The surface that this antibody Fv covered on the plasmid maintenance system killer protein of Gammaproteobacteria combined a helical face, rich in alanine and leucine, with strands offering hydrophobic side chains, charged groups and exposed backbone. Loops, including the N-terminus, completed the site. Every structure and effect described here was predicted, and no binding measurements were involved.

Target sequence: MIPSTIERQLARKLDMLAAAEKECDLHNPTGNYYKRLSGTFQGWSSMRVNIQWRLMFRWRNDAADLIYLDPHQDT

Starting Fv: VH: EVQLQESGPGLVKPGGSLSLSCAASGFTFRYADFSWVRQTPERGLEWVAYISFVKNRKYAPSTVKGRFTVSRDNAKNTLYLQMNSLTSEDTAVYYCAAKQPLSHVGFPYWGQGTLVTVSS VL: DIQMTQSPASLSASVGDRVTITCRASENIRILLAWYQQKPGKSPKLLVYNADKLEEGVPSRFSGSGSGTDFSLTISSLQPEDFATYYCQHRSFSSITFGSGTKLEIK

Here is the predicted structure of the unmutated complex.
């Protein structure tokens, strides 16, 4: 279930992921805090939804895949 | 309440074609990923098609690649499976399954299944 | 290709027993594993996702554990409604694989 408190913000971010044609598109707006992860998450990317939630995904073949909502530092 | 419901005619001769549909409600269809999964008592559960909401990217195992095509119509909240060149090995119960981006593994929503019989 | 070895193929147990079912991957799959329950004539029901996260509405007697190559589903105190077949499932980027299943029967 998607948390009801973030539904509108999450929908906006999912629409950005679906519309992006190149990885660089995800850096804008800067509030996305888009980054490629390292270490145990090598090959994964993250994009902020809010201070408590982020989207985790793989960027491959010019699209996001394996997308999931991560409660970041809060459970 | 989430609901998935498969439909389709269920009986076809070898070499024939069949189209299945899956009507969905109770969740935001356009953000969902879908899979078709089939089952026999002998082989258990077998994935046969997957479609992502991102650019409708599609994946299928080699056992059905080229014969099975998954598609979706977001305006009608409906998932489809086109099956061509069917053989008796394709006889199974077919399920549609759905997930939202809360996890990247696991399908929380399943239809009740529809029996497809391929016999001469 | 990643192979999923699920064991045992069948298991008999009594109400109240602690039951553990295992799934082994042929290579490191981190936490990309789910568990399902299926009763005869019914569709699969998701129990656990991402190896150890319990799906909403699933009783707390179910738990998943493991990472890497070795994964387990545990039922801490078996109930009459838990007699079913259980499947593990892995997903890679471009494929989905189910285990062969474990049939859990009442003794």
């Amino acid at each position: 279930m998607i948390p009801s408190t973030i539904e509108r913000q999450l929908a906006r971010k999912l629409d950005m992921l679906a519309a992006a044609e190149k990885e660089c598109d995800l850096h804008n707006p800067t509030g996305n805090y888009y980054k490629r992860l390292s270490g145990t998450f090598q090959g994964w990317s993250s994009m902020r939804v809010n201070i408590q939630w982020r989207l985790m995904f793989r960027w491959r073949n010019d699209a996001a895949d394996l997308i999931y909502l991560d409660p970041h530092q809060d459970t | 309440e989430v609901q998935l419901q498969e439909s389709g005619p269920g009986l076809v001769k070898p070499g024939g074609s069949l189209s299945l549909s899956c009507a969905a409600s109770g969740f935001t269809f356009r953000y969902a990923d879908f899979s078709w999964v089939r089952q026999t008592p002998e082989r258990g559960l077998e994935w046969v098609a997957y479609i992502s909401f991102v650019k409708n990217r599609k994946y299928a195992p080699s056992t059905v690649k080229g014969r099975f095509t998954v598609s979706r119509d977001n305006a009608k909240n409906t998932l489809y499976l086109q099956m061509n060149s069917l053989t008796s090995e394709d006889t199974a119960v077919y399920y549609c399954a759905a997930k939202q981006p809360l996890s990247h593994v696991g399908f929380p929503y399943w239809g009740q299944g529809t029996l497809v019989t391929v016999s001469s | 290709d990643i192979q999923m070895t699920q064991s045992p193929a069948s298991l008999s147990a009594s109400v109240g027993d602690r039951v553990t079912i295992t799934c082994r991957a042929s290579e490191n799959i981190r936490i990309l594993l789910a568990w399902y329950q299926q009763k005869p004539g019914k569709s699969p029901k998701l129990l656990v996702y991402n190896a150890d996260k319990l799906e909403e509405g699933v009783p707390s007697r179910f738990s998943g554990s493991g990472s890497g190559t070795d994964f387990s589903l545990t039922i801490s105190s078996l109930q009459p409604e838990d007699f079913a077949t259980y499947y593990c499932q892995h997903r890679s980027f471009s494929s989905i694989t189910f285990g062969s299943g474990t049939k859990l029967e009442i003794k």

Binder residues are marked HC (heavy chain) or LC (light chain), and unmarked residues belong to the target. Numbering is sequential along each chain and follows no antibody scheme.

At the start, HC R30 and HC Y31 held D15 on the helix, and HC K55 hydrogen-bonded to the backbone of A18 and A20. HC F53 and HC P101 lay against L14 and I67, while HC R57 reached the backbone of R60. The acidic D65 was met by HC Y59 and LC R91. Each design was built on, and compared with, the best one so far, called the parent.

The first design, HC R57->P/K99->R/Q100->G, underperformed in silico. HC R57 had bonded to the R60 backbone and rested on A63, whereas HC K99 and HC Q100 had only grazed the target. Proline cannot donate that hydrogen bond, which may have mattered, but the new complex could not be placed reliably enough to show what happened.

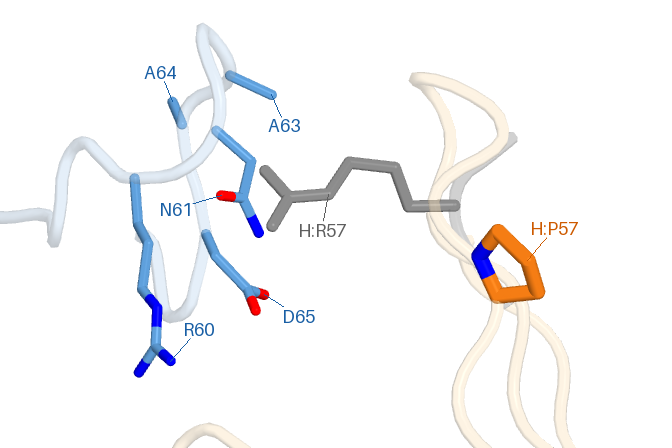
HC R57->P is shown near R60 and A63, with the old side chain gray, the new one orange and target residues blue. Here and below, any dashes link polar atoms that lie close in one sampled model; some don't hold up in repeat predictions, and the text doesn't count them.

With HC F53->N/V54->I/P101->S, predicted binding was weaker. HC F53 and HC P101 had covered L14 and I67, with HC V54 loosely beside A18 and A64. No dependable pose emerged, so it remained an inference that polar asparagine and serine suited this hydrophobic patch poorly.

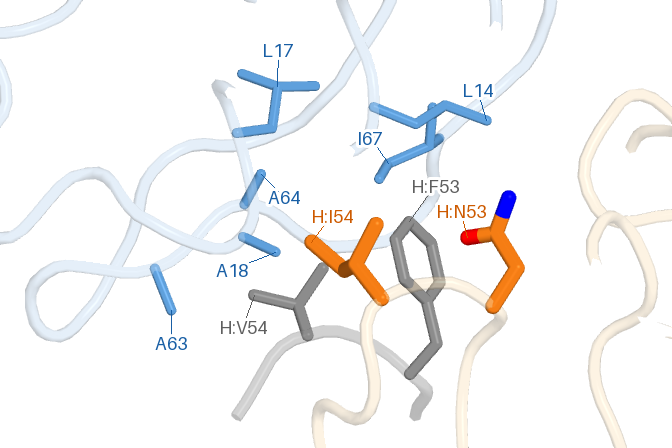
HC V54->I and HC F53->N are shown with L14, A18, A64 and I67.

HC Y31->L/LC F93->E came out about level with the parent, which was retained. Leucine preserved the packing on A11 and L14 but, lacking a hydroxyl, gave up the hydrogen bonds to D15 and the A11 backbone. LC E93 formed a salt bridge with R60 while bringing its negative charge close to D65. Gains and losses may have cancelled.

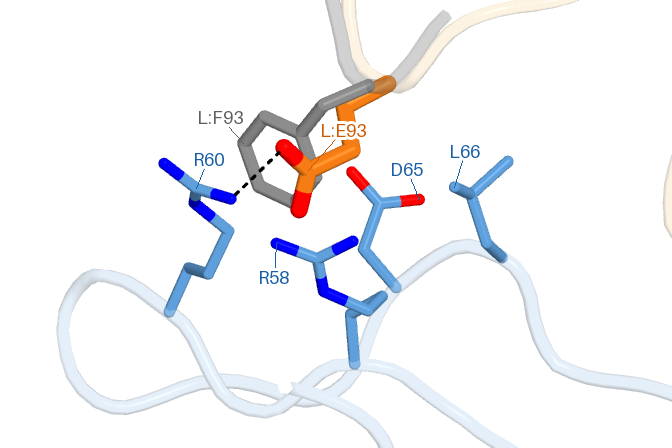
LC F93->E appears among R58, R60, D65 and L66.

HC S103->F/LC I29->D outperformed the starting design in silico and became the parent. HC F103 merely brushed M1 and Y68, much as the serine had brushed I67 and Y68. LC I29 had lacked a steady partner, but LC D29 bonded through its backbone to R58, and elsewhere HC V54 settled against A18. These contacts suggested a small adjustment in how the Fv sat, without showing which change was responsible.

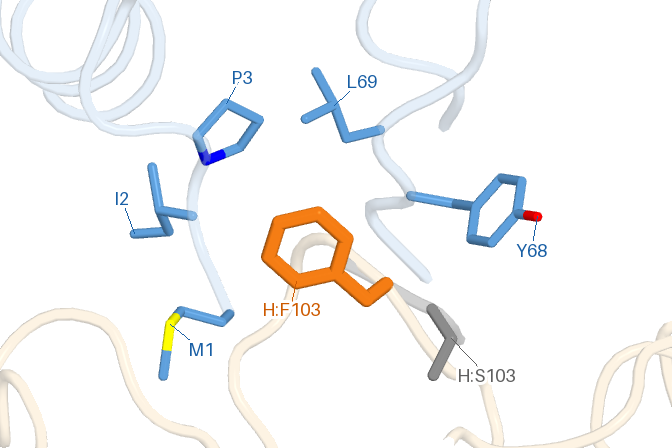
HC S103->F is shown beside M1, I2 and Y68.

For HC V54->M/HC F103->V/LC I31->Y, predicted binding was far weaker. In the parent, HC V54 had fitted against A18 and LC I31 against L66. Larger side chains could have crowded either site, and the ring at HC 103 was removed as well. Without a trustworthy model of the complex, these possibilities could not be separated.

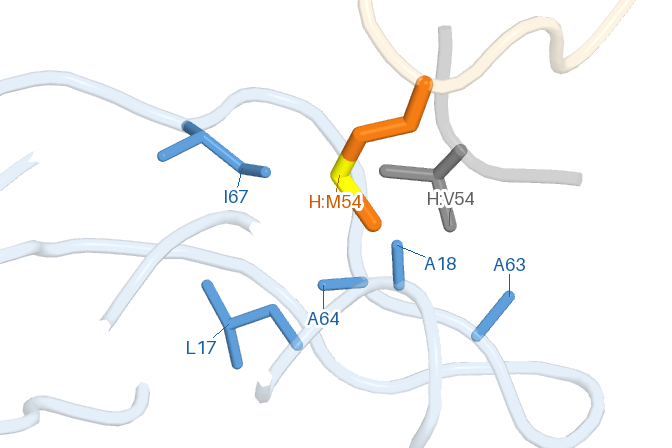
HC V54->M is drawn with L17, A18, A64 and I67.

The design HC K55->L/HC F103->K/LC I31->E came out behind in the prediction. HC L55 lay against A19 and E21 and made a main-chain hydrogen bond with A18, but the lysine's bond to A20 was gone. HC K103 made only glancing contact, and LC E31 traded packing on L66 for a salt bridge with R58. That new pairing apparently did not offset the wider loss of hydrogen bonds from HC R57, HC Y59 and LC D29.

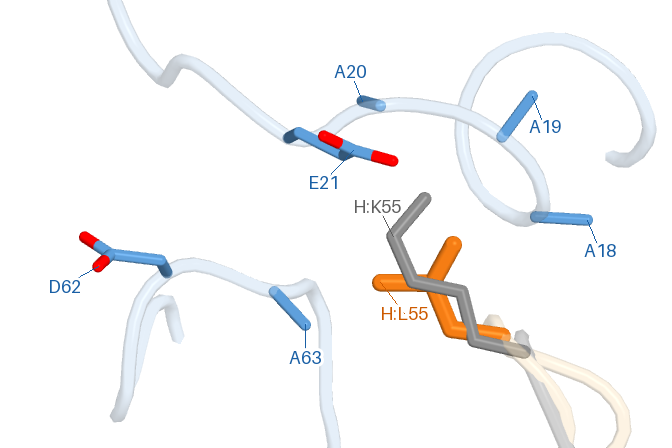
HC K55->L is shown along A18, A19, A20 and E21.

HC L102->F/LC S92->T weakened predicted binding. The phenylalanine pressed against M1, I2 and L69, where the leucine had sat loosely, and LC 92 stayed at the fringe of L66. The bond from LC D29 to R58 disappeared, but the contacts gave no clear explanation. More packing did not by itself make a better design.

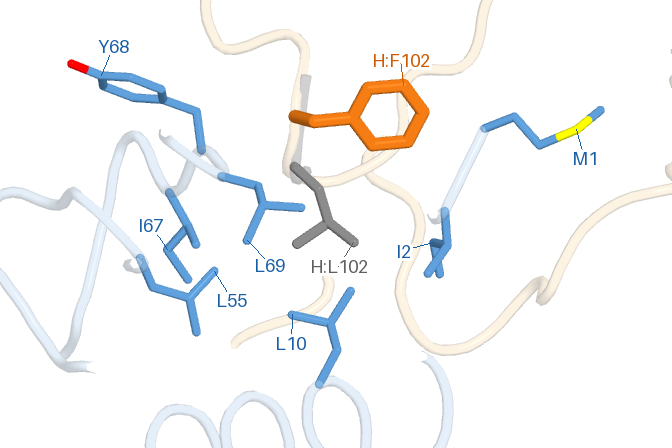
HC L102->F appears with M1, I2, Y68 and L69.

Exchanging aromatic rings for amides, HC F53->Q/LC F93->Q underperformed in silico. LC Q93 stayed against R58 and R60 and added a bond from its backbone to R60, although it left L66. HC Q53 scarcely reached L14 and I67, and hydrogen bonds to A11, A18 and R58 were lost elsewhere. As with the earlier asparagine, a polar side chain at HC 53 seemed a poor cover for hydrophobic surface.

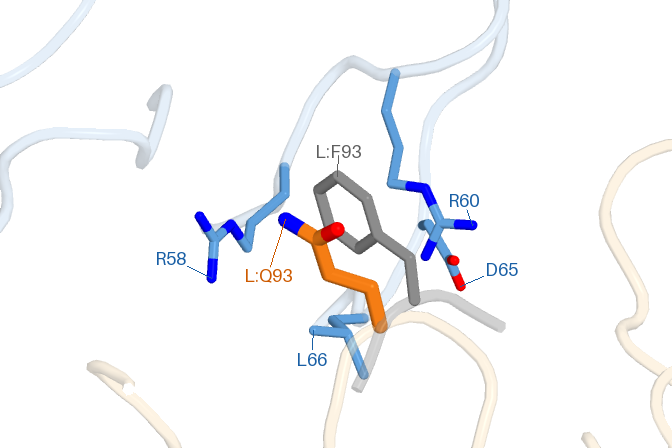
LC F93->Q is shown with R58, R60, D65 and L66.

HC Y31->R/L102->I left predicted binding essentially unchanged and was not carried forward. Arginine kept contact with A11 and L14 and replaced the tyrosine's hydrogen bonds with a salt bridge to D15, plausibly a fair exchange. HC I102 nestled against I2 and L69, and HC F53 gained A18. The bond from LC D29 to R58 was lost here too, suggesting that it was dispensable.

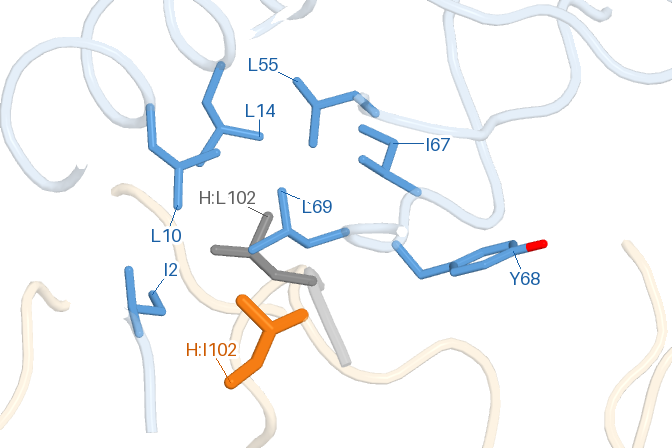
HC L102->I is drawn near I2, L10 and L69.

With HC R30->H/Y31->L, the design fell behind in the prediction. Histidine reduced the salt bridge with D15 to a hydrogen bond, and leucine touched A11 and L14 without engaging D15. A new salt bridge between HC R57 and D65 did not rescue the design. Since HC L31 had appeared in a level design that retained HC R30, loosening the hold on D15 from both positions was a plausible cause.

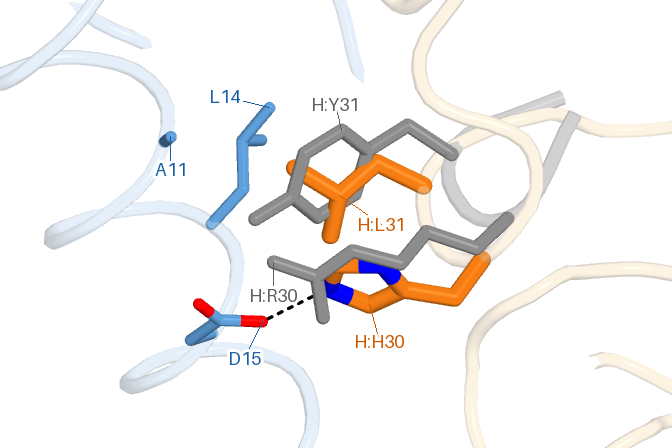
HC R30->H/Y31->L is shown facing A11, L14 and D15.

After HC Y31->W/R57->W, predicted binding was weaker than the parent's. HC W31 still covered A11 and L14 and bonded to D15, and HC W57 still rested on A63. Missing were the hydrogen bonds to the target backbone at A11 and R60, along with that from HC K55 to A18. The bulky indoles seemed able to supply surface contact but not the geometry those bonds required.

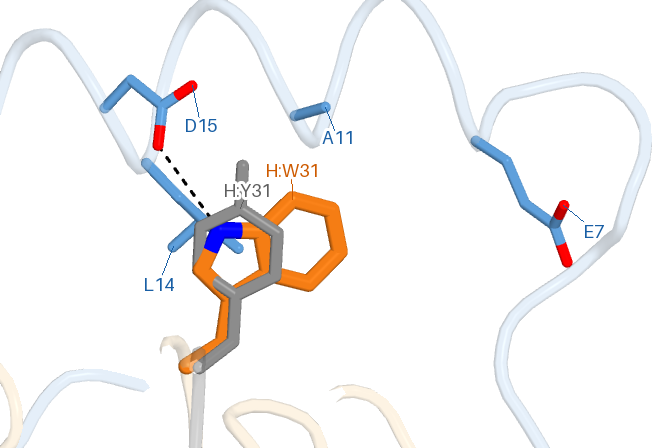
HC Y31->W appears beside E7, A11, L14 and D15.

HC R57->Q/LC R91->S/LC S92->I underperformed the parent in silico. None of the new residues held a lasting contact. HC R57 had reached R60 and A63, and LC R91 had paired with D65 while lying on L66, so their shorter, neutral replacements probably lacked the reach or charge for those roles. HC K58 picked up a salt bridge to D65, but HC K55 and HC Y59 lost their hydrogen bonds.

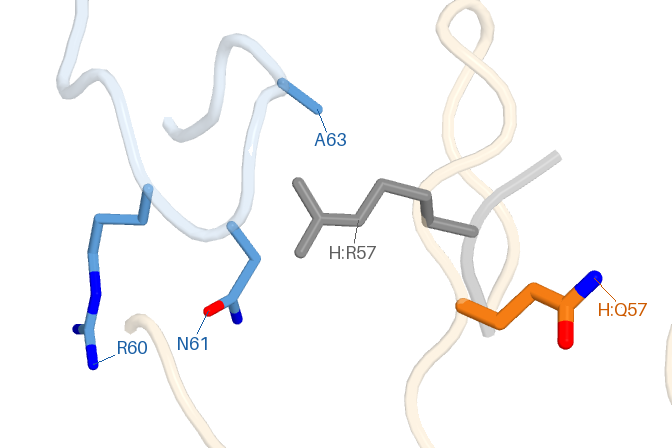
HC R57->Q is shown with R60, N61 and A63.

The pair HC R57->T/Y59->L came out behind in the prediction. Both positions disengaged, giving up the bond to the R60 backbone, the packing on A63 and the tyrosine's bond to D65. HC K58 again paired with D65, and again this was not enough. Threonine was probably too short to stand in for arginine, while leucine had no donor to offer the carboxylate.

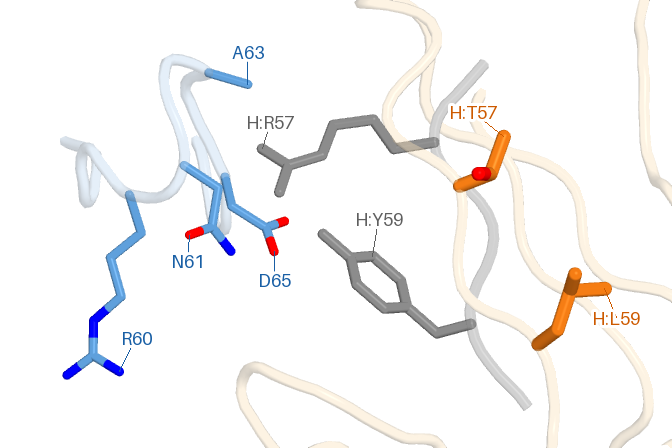
HC R57->T/Y59->L is drawn with R60, A63 and D65.

With HC K99->R/LC D29->R/LC R30->K, predicted binding was far stronger, and this design became the parent. Where HC K99 had only grazed I67, the longer arginine hydrogen-bonded to its backbone. HC P101 gained packing on I67 and HC F103 on W53, while HC Y50 took over from HC Y59 at D65.

The light chain, by contrast, gave up contacts. LC R29 left R58 and skimmed T40, F41, Q42 and W44, LC K30 lost the backbone bond to W44, and LC F93 withdrew from R58 and L66. Better seating of the third heavy-chain binding loop, CDR-H3, was a reasonable explanation. HC R99 could not take sole credit, however, because it was never tested alone and had also been part of the weaker first design.

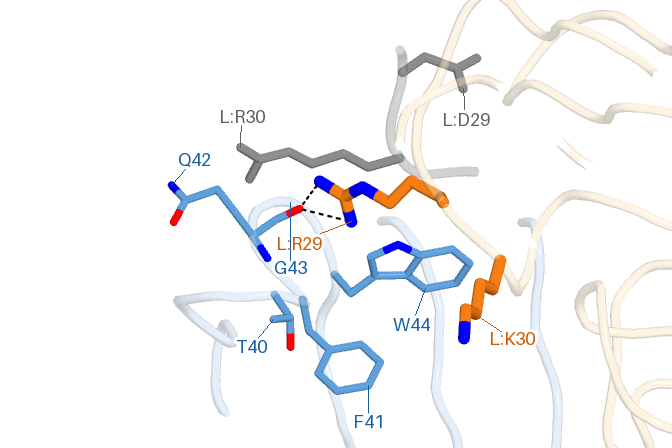
LC D29->R/R30->K is shown near T40, F41, Q42 and W44, with the old binder laid onto the new pose.

HC G106->W/LC I31->L came out ahead in the prediction and was adopted as the parent. Neither glycine nor tryptophan at HC 106 touched the target consistently, and LC 31 went from resting on Y68 to faint contact with T40 and F41. The contacts did not explain the gain. Tryptophan might have steadied CDR-H3 from within the antibody, but that was conjecture.

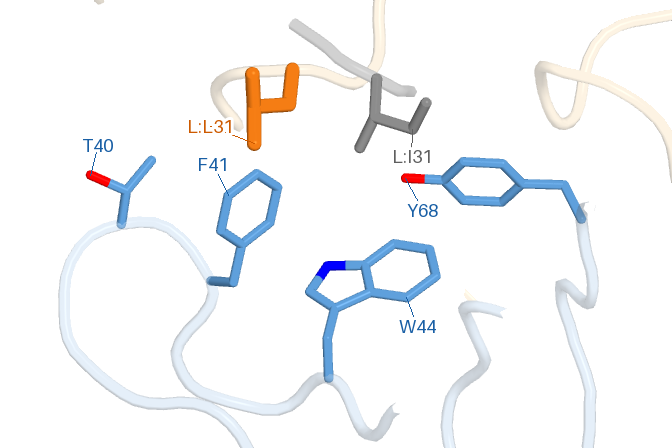
LC I31->L appears with T40, F41, W44 and Y68.

HC R57->P/LC K30->G gave weaker predicted binding. LC 30 had no stable contact before or after, whereas proline at HC 57 abandoned R60 and A63. Nearby HC K55 also let go of the A18 and A20 backbone, and extra packing by HC Y50 and HC F53 did not compensate. The proline was the likelier cause, perhaps because it disturbed its loop as well as removing a donor.

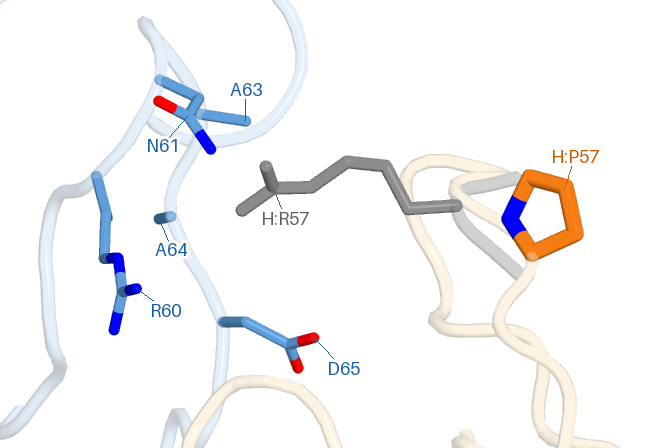
HC R57->P is shown beside R60, N61, A63 and D65.

The design HC P101->I/LC F93->Q underperformed in silico. Isoleucine preserved the main-chain bond with L69 and the contact with L14, but leaned on L10 in place of I67. LC Q93 retained R60 and D65 and added L66, and HC L102 gained M1. Meanwhile HC V54 and HC K55 lost their hold on A18, hinting that proline's compact ring had helped the neighboring loop sit against the helix.

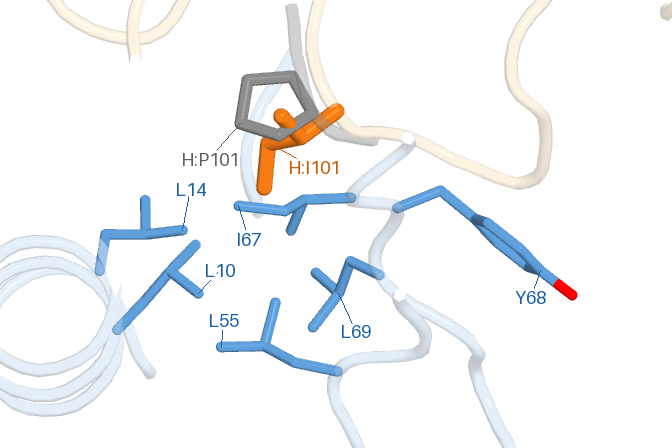
HC P101->I is drawn among L10, L14, I67 and L69.

The best design overall therefore carried HC K99->R/S103->F/G106->W and LC I29->R/R30->K/I31->L. Its predicted binding was far stronger than that of the starting Fv, and its interface was modelled with confidence.

Final Fv: VH: EVQLQESGPGLVKPGGSLSLSCAASGFTFRYADFSWVRQTPERGLEWVAYISFVKNRKYAPSTVKGRFTVSRDNAKNTLYLQMNSLTSEDTAVYYCAARQPLFHVWFPYWGQGTLVTVSS VL: DIQMTQSPASLSASVGDRVTITCRASENRKLLLAWYQQKPGKSPKLLVYNADKLEEGVPSRFSGSGSGTDFSLTISSLQPEDFATYYCQHRSFSSITFGSGTKLEIK

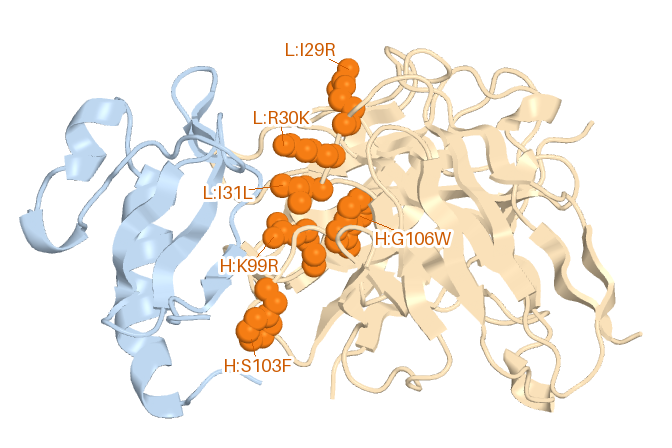
The whole final complex is shown with the target pale blue, the binder pale orange and the side chains that differ from the start as orange spheres.

Taken together, the predictions favored a binder led by its heavy chain, with hydrophobic packing surrounded by hydrogen bonds to the target's backbone. Because changes always came in groups, the preferences at single positions remained inferences. HC F53, HC V54 and HC P101 supplied an aromatic ring and compact nonpolar side chains for the patch formed by L14, A18, A64 and I67. HC L102, HC F103 and HC V105 extended that cover across the N-terminus, W53, L66, Y68 and L69, and the main chain of HC P101 and HC F103 bonded with that of L69.

Around this core, the predictions favored long, basic donors: HC K55 for the backbone of A18 and A20, HC R57 for that of R60, and HC R99 for that of I67. D15 was best served by arginine at HC 30 with tyrosine, or possibly arginine, at HC 31, and D65 by a tyrosine hydroxyl, finally that of HC Y50. LC R91 and LC F93 added packing around R60, D65 and L66, while HC W106 and LC L31 were favored as a pair for reasons the contacts did not reveal. The predictions went against designs that replaced HC R57 or HC P101, made HC 53 polar, enlarged HC 54 or loosened the hold on D15 from both HC 30 and HC 31, even when new salt bridges or extra packing appeared elsewhere.